The target is DNA translocase FtsK from an unclassified Endozoicomonas.

Target sequence: TQEQEPEETELSKLEEARQLIREQTPGEMISVRFVKDSLKVGYPKAKHIIKQMEQMGLIAASGKSFIVNGE

Starting antibody Fv, with each chain numbered sequentially: VH: QVQLVQSGAEVKKPGSSVKVSCKASGGSFSDLLYSWVRQAPGQGLEWMGGIIPVPGKTNYAQKFQGRVTITADESTSTAYMELSSLRSEDTAVYYCARFSQYGGSDLFTDIWGQGTMVTVSS VL: DIQMTQSPSTLSASVGDRVTITCRASQSVNNRLAWYQQKPGKAPKLLIYKASNLQSGVPSRFSGSGSGTEFTLTISSLQPDDFATYYCQQLKRWPFTFGGGTKVEIK

Backbone model:
Amino acid sequence: TQEQEPEETELSKLEEARQLIREQTPGEMISVRFVKDSLKVGYPKAKHIIKQMEQMGLIAASGKSFIVNGE
Amino acid sequence: QVQLVQSGAEVKKPGSSVKVSCKASGGSFSDLLYSWVRQAPGQGLEWMGGIIPVPGKTNYAQKFQGRVTITADESTSTAYMELSSLRSEDTAVYYCARFSQYGGSDLFTDIWGQGTMVTVSS
Amino acid sequence: DIQMTQSPSTLSASVGDRVTITCRASQSVNNRLAWYQQKPGKAPKLLIYKASNLQSGVPSRFSGSGSGTEFTLTISSLQPDDFATYYCQQLKRWPFTFGGGTKVEIK
């Protein structure tokens, strides 16, 4: 269980994720593992961030991976 | 092994529109980027635009913005490119293609359709 | 749009020559650069992907180098089958623009 403020930490990691996606190429395939390793977070947090990025339209599910939609 | 099969050759008059189809077979469709590339006789390759079928995200080269519309039909695994207000300069072979890239990896694949000749003449 | 400037536009060479073709991007494309060979009446054939990776089945006399904004395709010893037109393509950002092409002709 984290002692830090989860919402503030999550917002910081979400902004890191937006930057990560900006650096990728539209149509590029990424995995949960790629996000987890790039952001240096645990698997549950990486999955949550991915869901948020999907909801924001930054990525879309592609089988077991995600496709970058571009900006 | 995915194959991209395009619709047949077309002859069109100036001012009309053409819609070329590109059917994917032998693999997944909706989760991949599809591009349209054309080549006029004796000329180079031009990337026209592309679509990621889900959620339907498109992008068009500036030269074709306003005249090209790219769509996808998930139920038939088919992408479409429609070019309007045709001119003689639009005479070309039109290719659909997939360019797959992977984050954190050197993997890359390209798959091309056979090409569709579109001739615009009076 | 990222402009891809390819040079030379035409190159005359003899069998056995070392051929060098360059491609310059108007902004960084990192290593997201592909090279294609095209012969009349056929779709382009991938030679090099991600700047320097040789596609399976492509002869080892082909090589690619570069990153960022400047890229080179080299044919170490030109063969008769290599007379064709070559294109670079950046795959970093939409639109995925092509260079103008280099036609390699027999001298």

All structures and binding changes here come from computed predictions, not measurements.

## Trial 1

Q: What does heavy-chain D31Y + Y102V do?

A: It makes a poorer predicted binder, so the starting design remains the parent sequence. Asp31, in CDR-H1, only grazes target Met29, Ser62 and Ile67, while Tyr102, in CDR-H3, rests against Met29. Valine may be too short to replace that ring, but the variant cannot be placed reliably and neither mutation can be singled out.

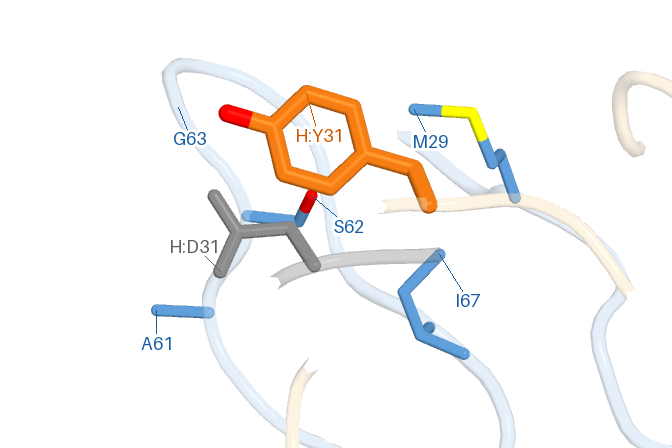
Heavy-chain D31Y near target Met29, Ser62 and Ile67, with the old side chain gray, the new one orange and target residues blue. Here and below, any dashes link polar atoms that lie close in one sampled model; the discussion ignores those that don't recur across predictions.

## Trial 2

Q: How does light-chain R32G fare?

A: Predicted affinity is lower. Arg32, in CDR-L1, hydrogen-bonds to target Thr25 and forms a salt bridge with target Glu28. The variant's position is uncertain, but glycine has no side chain to supply either interaction, which probably explains the loss.

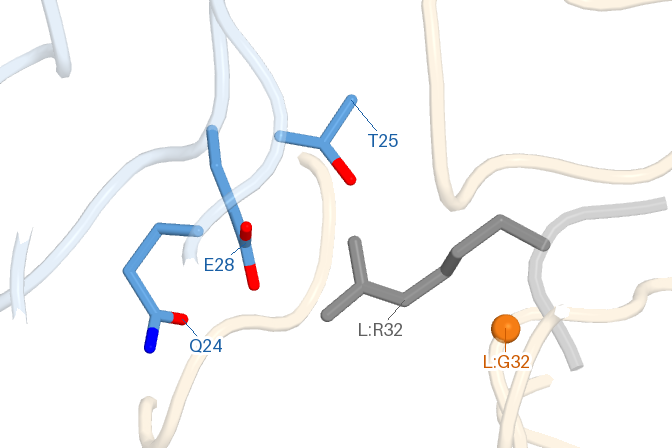
Light-chain R32G with target Gln24, Thr25 and Glu28.

## Trial 3

Q: What comes of heavy-chain D31K + L33M?

A: The result is a better predicted binder and becomes the parent sequence. Both original CDR-H1 residues make only glancing contact. Lys31 now hydrogen-bonds to the backbone of target Ala61, lies against target Ser62 and bonds to it through its own backbone. Met33 settles against target Gly27. Long, flexible side chains seem to close the gap, though the credit cannot be divided.

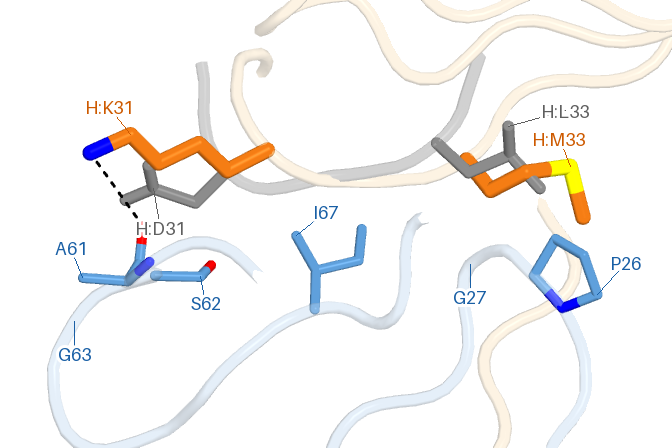
Heavy-chain D31K + L33M with target Gly27, Ala61 and Ser62.

## Trial 4

Q: What happens with light-chain L91R?

A: Predicted affinity falls. Leu91, in CDR-L3, hydrogen-bonds to target Thr25 through its backbone, which arginine could also do. With no dependable model of this complex, the contacts leave the loss unexplained.

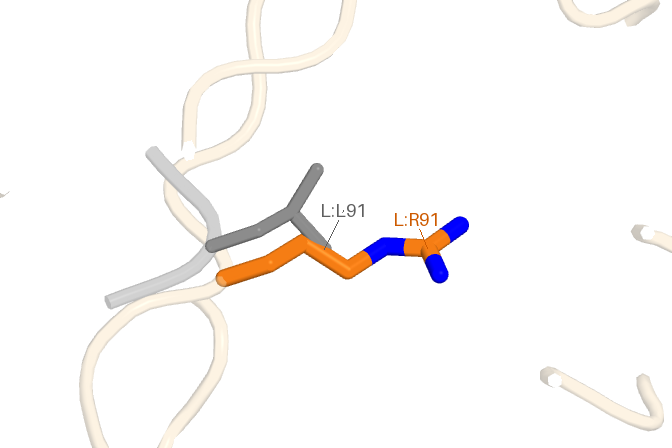
A close-up of light-chain L91R, with no target residue near enough to draw.

## Trial 5

Q: How does heavy-chain I52T + Q101N with light-chain F96L compare?

A: It is a much poorer predicted binder. In the parent sequence, heavy-chain Ile52, in CDR-H2, touches target Gly27 and Ile67. Heavy-chain Gln101 lies along target Glu28 and pairs backbones with Met29, and light-chain Phe96 covers target Thr25. Every replacement is smaller, so several contacts may loosen together, but the variant has no trustworthy placement to confirm it.

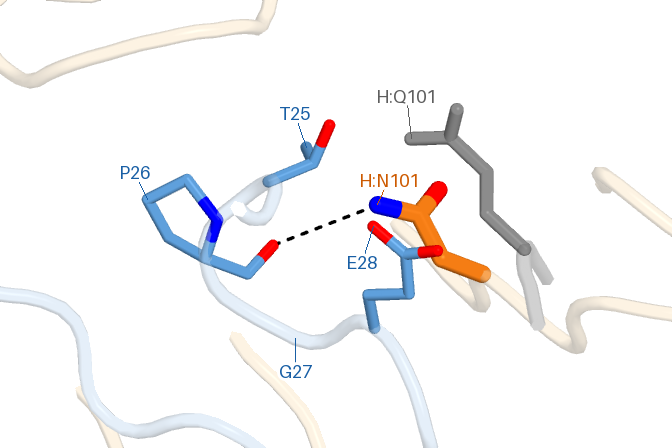
Heavy-chain Q101N with target Pro26, Gly27 and Glu28.

## Trial 6

Q: What is the effect of heavy-chain M33L + Y34F + Y102R?

A: Predicted affinity is far lower. The mutations restore the leucine that scarcely reached target Gly27, remove a hydroxyl from a residue with no steady target contact, and replace the ring beside target Met29 with a charged side chain. The binding arrangement is unresolved, and this trial alone cannot separate their effects.

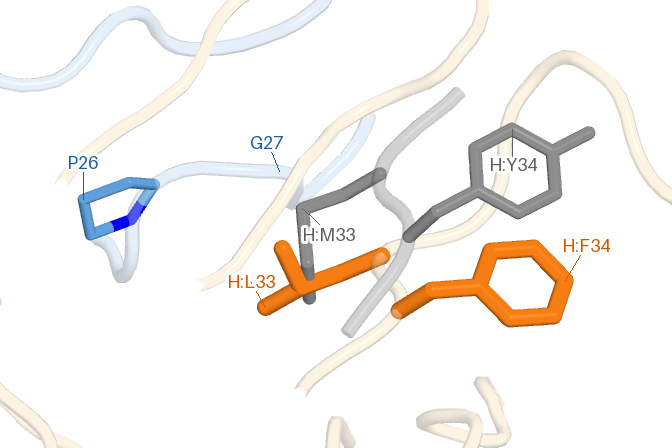
Heavy-chain M33L + Y34F with target Pro26 and Gly27.

## Trial 7

Q: What does heavy-chain G103P do?

A: It gives a poorer predicted binder. The backbone of Gly103, in CDR-H3, hydrogen-bonds to target Glu28 and to the backbone of Met29, both in a strand. Proline lacks an amide hydrogen and restricts the loop's shape, so it plausibly disrupts this pairing, although no reliable structure shows it.

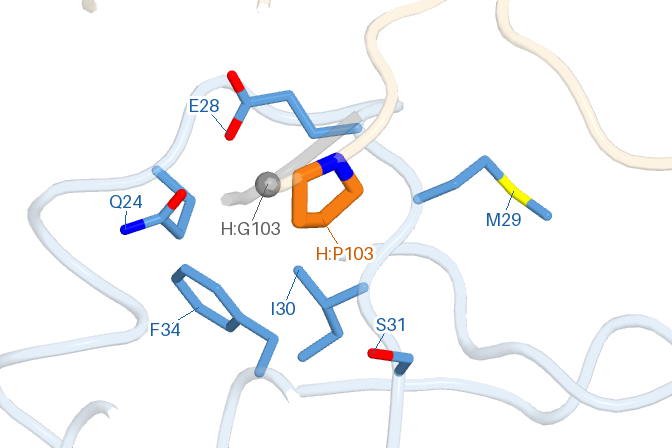
Heavy-chain G103P with target Glu28, Met29 and Phe34.

## Trial 8

Q: How does heavy-chain G103Y with light-chain R32K fare?

A: Predicted affinity drops sharply, and the variant cannot be positioned with confidence. Lysine keeps the charge of light-chain Arg32 but may not bridge target Thr25 and Glu28 as arginine's broad tip does. A rigid tyrosine ring could also disturb the heavy-chain backbone bonds to target Glu28 and Met29. Either or both may be responsible.

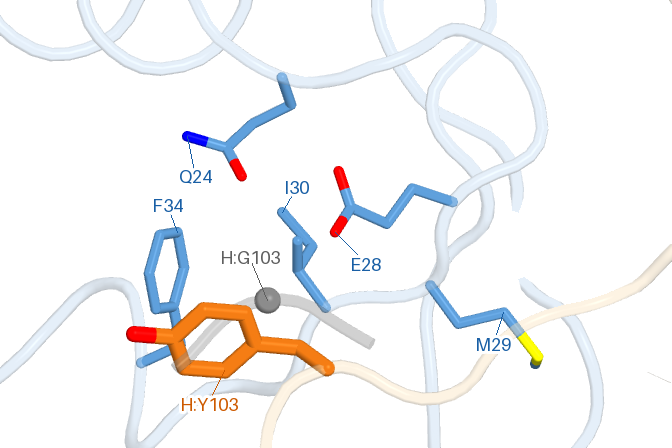
Heavy-chain G103Y with target Gln24, Glu28, Met29 and Phe34.

## Trial 9

Q: What does heavy-chain Y102R do alone?

A: The variant is a poorer predicted binder. Its placement is uncertain, but arginine probably suits the nonpolar side chain of target Met29 less well than an aromatic face does. The loss is smaller than in trial 6, suggesting that M33L, Y34F or both contributed there.

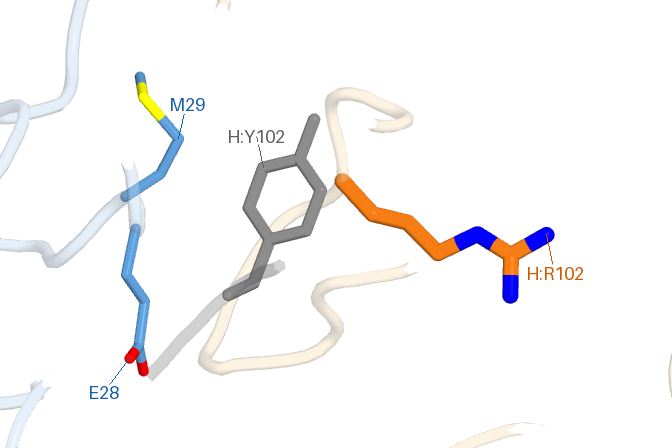
Heavy-chain Y102R laid onto the earlier design's pose, beside target Glu28 and Met29.

## Trial 10

Q: What follows from heavy-chain K31R + Y102D?

A: Predicted affinity is much lower, with no dependable bound structure. Arginine preserves the charge and reach of Lys31 near target Ala61 and Ser62. Aspartate is the more drastic substitution, removing the ring from target Met29 and adding negative charge near target Glu28. That makes it the likelier cause, though it is not isolated.

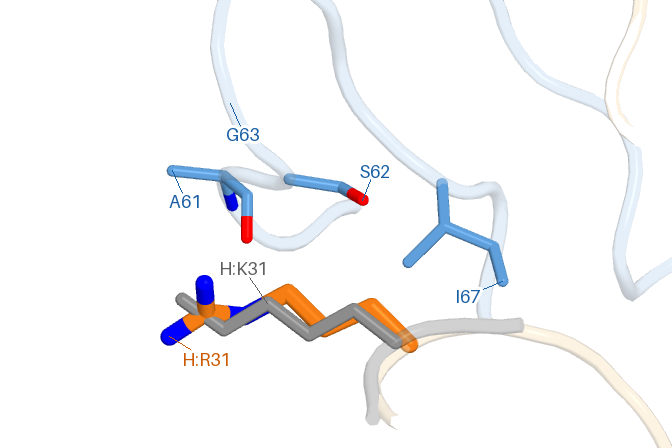
Heavy-chain K31R with target Ala61, Ser62 and Ile67.

## Trial 11

Q: How does heavy-chain P55F compare?

A: It is a far better predicted binder and becomes the parent sequence. Pro55, in CDR-H2, touches only target Asn69, whereas phenylalanine spreads across target Ile59, Ala60, Ile67, Val68 and Asn69. Its ring appears to bury a largely hydrophobic strand surface that proline left uncovered. Its neighbours also engage: heavy-chain Ile52 and Lys57 meet target Pro26, and heavy-chain Val54 meets target Ala60.

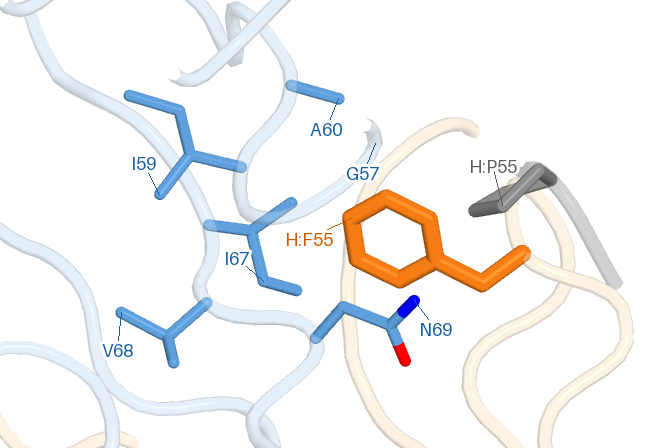
Heavy-chain P55F with target Ile59, Ala60, Ile67, Val68 and Asn69.

## Trial 12

Q: What happens with heavy-chain L32Y + Y102I + G104I?

A: Predicted affinity is lower. Tyr32 reaches target Met29 and Ile104 meets target Phe34, where their predecessors had little contact, but Ile102 has no steady partner. Heavy-chain Gln101 and Gly103 both lose their backbone bonds to target Met29. The added packing, including Lys31 against target Ala61, apparently cannot make up for the lost strand pairing and the missing Tyr102 ring.

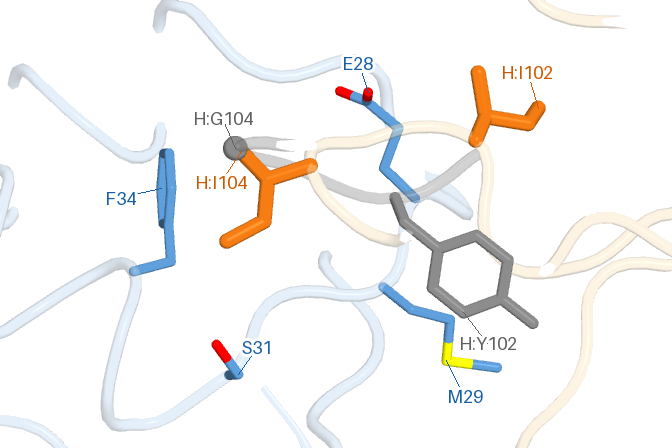
Heavy-chain G104I + Y102I with target Glu28, Met29 and Phe34.

## Trial 13

Q: What is the effect of heavy-chain K57T?

A: Predicted affinity is about the same, and the parent sequence stays. Lys57, in CDR-H2, touches target Pro26 and Asn69 and bonds to the Asn69 backbone. Threonine gives up that packing but still hydrogen-bonds to Asn69. Heavy-chain Ile52 gains contact with target Asn69 while Phe55 loses target Val68, so the exchanges seem to cancel.

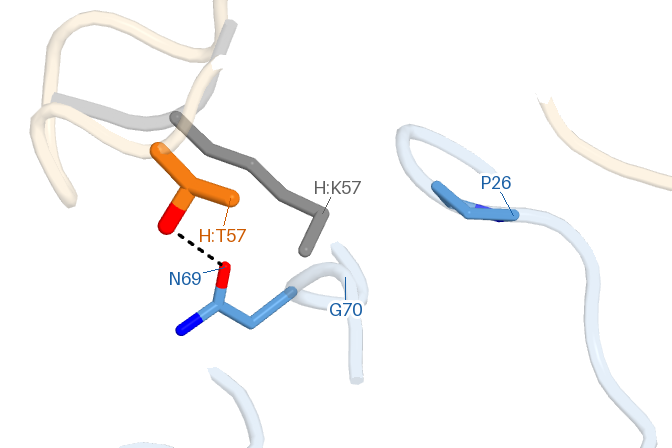
Heavy-chain K57T with target Pro26, Asn69 and Gly70.

## Trial 14

Q: What comes of heavy-chain K57T + G103R + D106P?

A: Predicted affinity is essentially unchanged, so none is kept. Thr57 meets target Asn69 and Gly70, and position 106 has no steady contact before or after. Arg103 keeps the backbone pairing with target Met29, bonds to Gln24 and lies against Glu28, Ile30 and Phe34, but loses the backbone bond to Glu28. A long side chain can evidently fit here, though extra contacts bring no net gain in this combination.

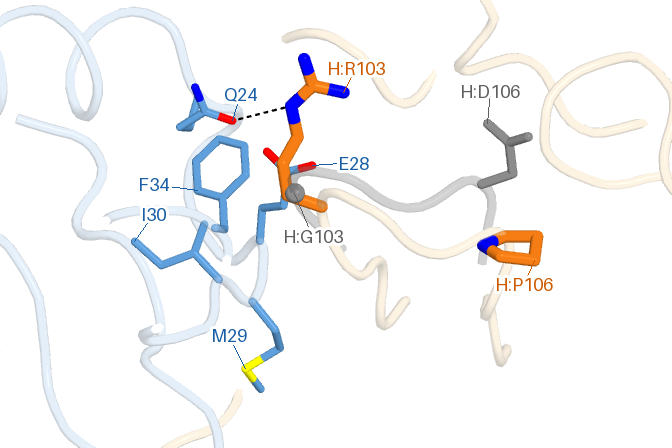
Heavy-chain G103R + D106P with target Gln24, Glu28, Met29, Ile30 and Phe34.

## Trial 15

Q: How does heavy-chain I52L + V54G + G103L fare?

A: It is a far poorer predicted binder. Leu52 keeps isoleucine's contacts, but Gly54 no longer reaches target Ala60. Leu103 nestles among target Gln24, Glu28, Ile30 and Phe34, retaining the backbone bond to Met29 but not to Glu28. Heavy-chain Lys31, Met33 and Lys57 also lose interactions with target Ser62, Gly27 and Asn69, respectively. This suggests a wider loosening that cannot be assigned to one mutation.

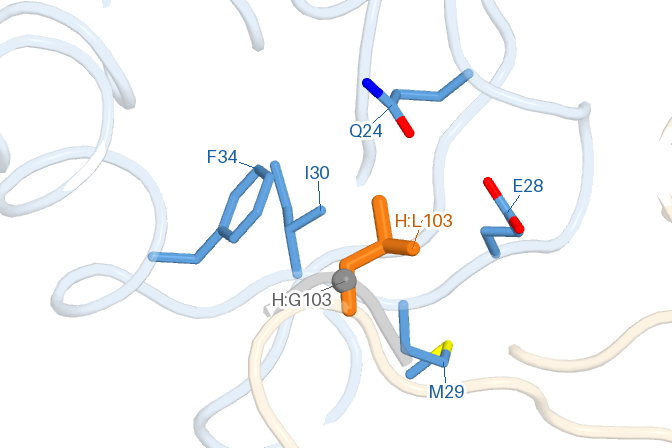
Heavy-chain G103L with target Gln24, Glu28, Ile30 and Phe34.

## Trial 16

Q: What does heavy-chain L32Y + K57T + G103A do?

A: Predicted affinity is higher, and this becomes the parent sequence. Tyr32 joins Tyr102 against target Met29, while Thr57 bonds to target Asn69 and touches Gly70. Ala103 adds contact with target Glu28 and Phe34 while keeping the backbone bonds to both Glu28 and Met29. Since K57T alone was neutral, the gain probably involves Tyr32, Ala103 or both, adding packing with the strand pairing intact.

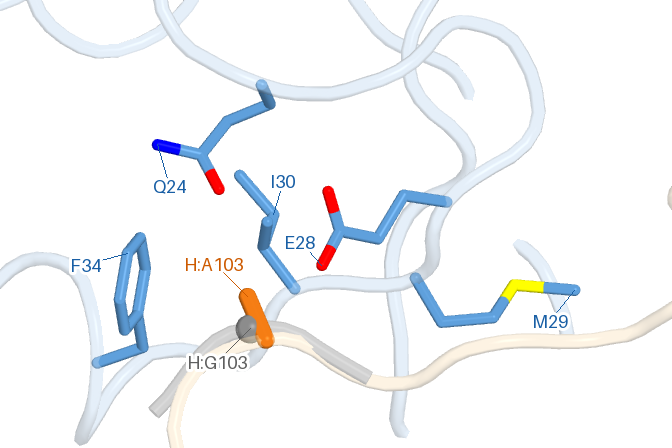
Heavy-chain G103A with target Glu28, Met29 and Phe34.

## Trial 17

Q: How does heavy-chain K31R + F55W with light-chain F96M compare?

A: It is a comparable predicted binder, and the parent sequence is retained. Heavy-chain Arg31 adds contacts with target Ala60 and Ala61, and Trp55 extends to target Leu58 and Val68. However, heavy-chain Ile52 loses target Ile67 and Asn69, Val54 loses Ala60, and light-chain Met96 only brushes target Thr25 and Pro26. Gains and losses appear to balance.

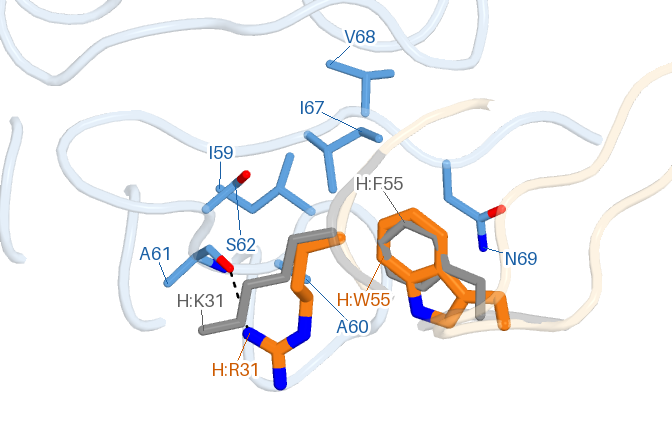
Heavy-chain F55W + K31R with target Ile59, Ala60, Ala61, Ser62 and Ile67.

## Trial 18

Q: What happens with heavy-chain F55T + A103E?

A: Predicted affinity is far lower. Thr55 hydrogen-bonds to target Asn69 but leaves Ile59, Ala60 and Ile67. Glu103 keeps its backbone bonds yet brings a like charge close to target Glu28, and light-chain Arg32 loses its bond to target Thr25. Lost hydrophobic burial and charge repulsion are both plausible causes.

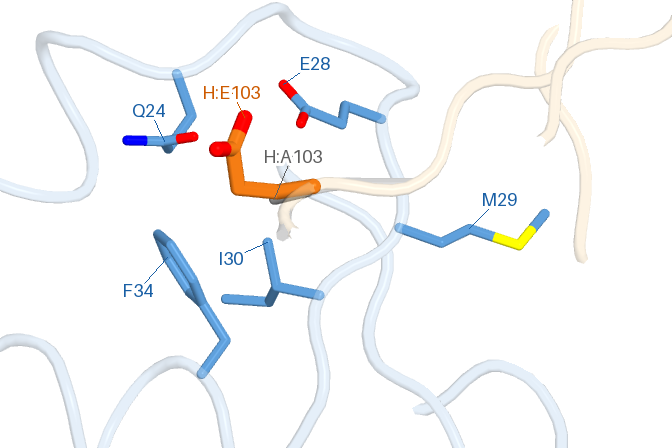
Heavy-chain A103E with target Gln24, Glu28, Met29 and Phe34.

## The final design

The best design comes from trial 16 and is a far better predicted binder than the start, with a confidently modelled interface. It carries heavy-chain D31K + L32Y + L33M + P55F + K57T + G103A and an unchanged light chain.

Final sequence: VH: QVQLVQSGAEVKKPGSSVKVSCKASGGSFSKYMYSWVRQAPGQGLEWMGGIIPVFGTTNYAQKFQGRVTITADESTSTAYMELSSLRSEDTAVYYCARFSQYAGSDLFTDIWGQGTMVTVSS VL: DIQMTQSPSTLSASVGDRVTITCRASQSVNNRLAWYQQKPGKAPKLLIYKASNLQSGVPSRFSGSGSGTEFTLTISSLQPDDFATYYCQQLKRWPFTFGGGTKVEIK

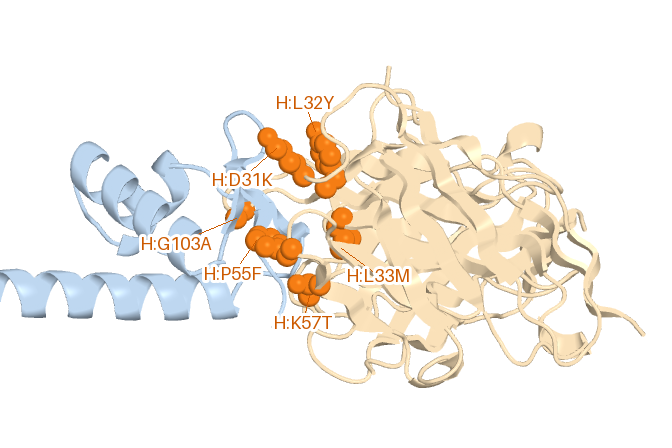
The whole final complex, with the target pale blue, the binder pale orange and side chains that differ from the start as orange spheres.

## What the target wants

The predictions most clearly favor a large aromatic at heavy-chain 55, covering target Ile59, Ala60 and Ile67, with heavy-chain Ile52 and Val54 alongside.

Around target Glu28 and Met29, they favor intact backbone bonds from heavy-chain 101 and 103 and tyrosine at 102. The best design also has tyrosine at heavy-chain 32 and alanine at 103, although neither is tested alone. Long side chains at heavy-chain 31 and 33 reach target Ser62 and Gly27, while 57 accepts lysine or threonine.

On the light chain, the predictions favor Arg32 for target Thr25 and Glu28. Lys92, Trp94 and Phe96 hold the target's Thr25–Pro26 loop.

They disfavor proline at heavy-chain 103, arginine at light-chain 91, and losing heavy-chain Tyr102 or light-chain Arg32. Combinations that put acidic residues near target Glu28 or shrink the hydrophobic CDR-H2 side chains also fare poorly.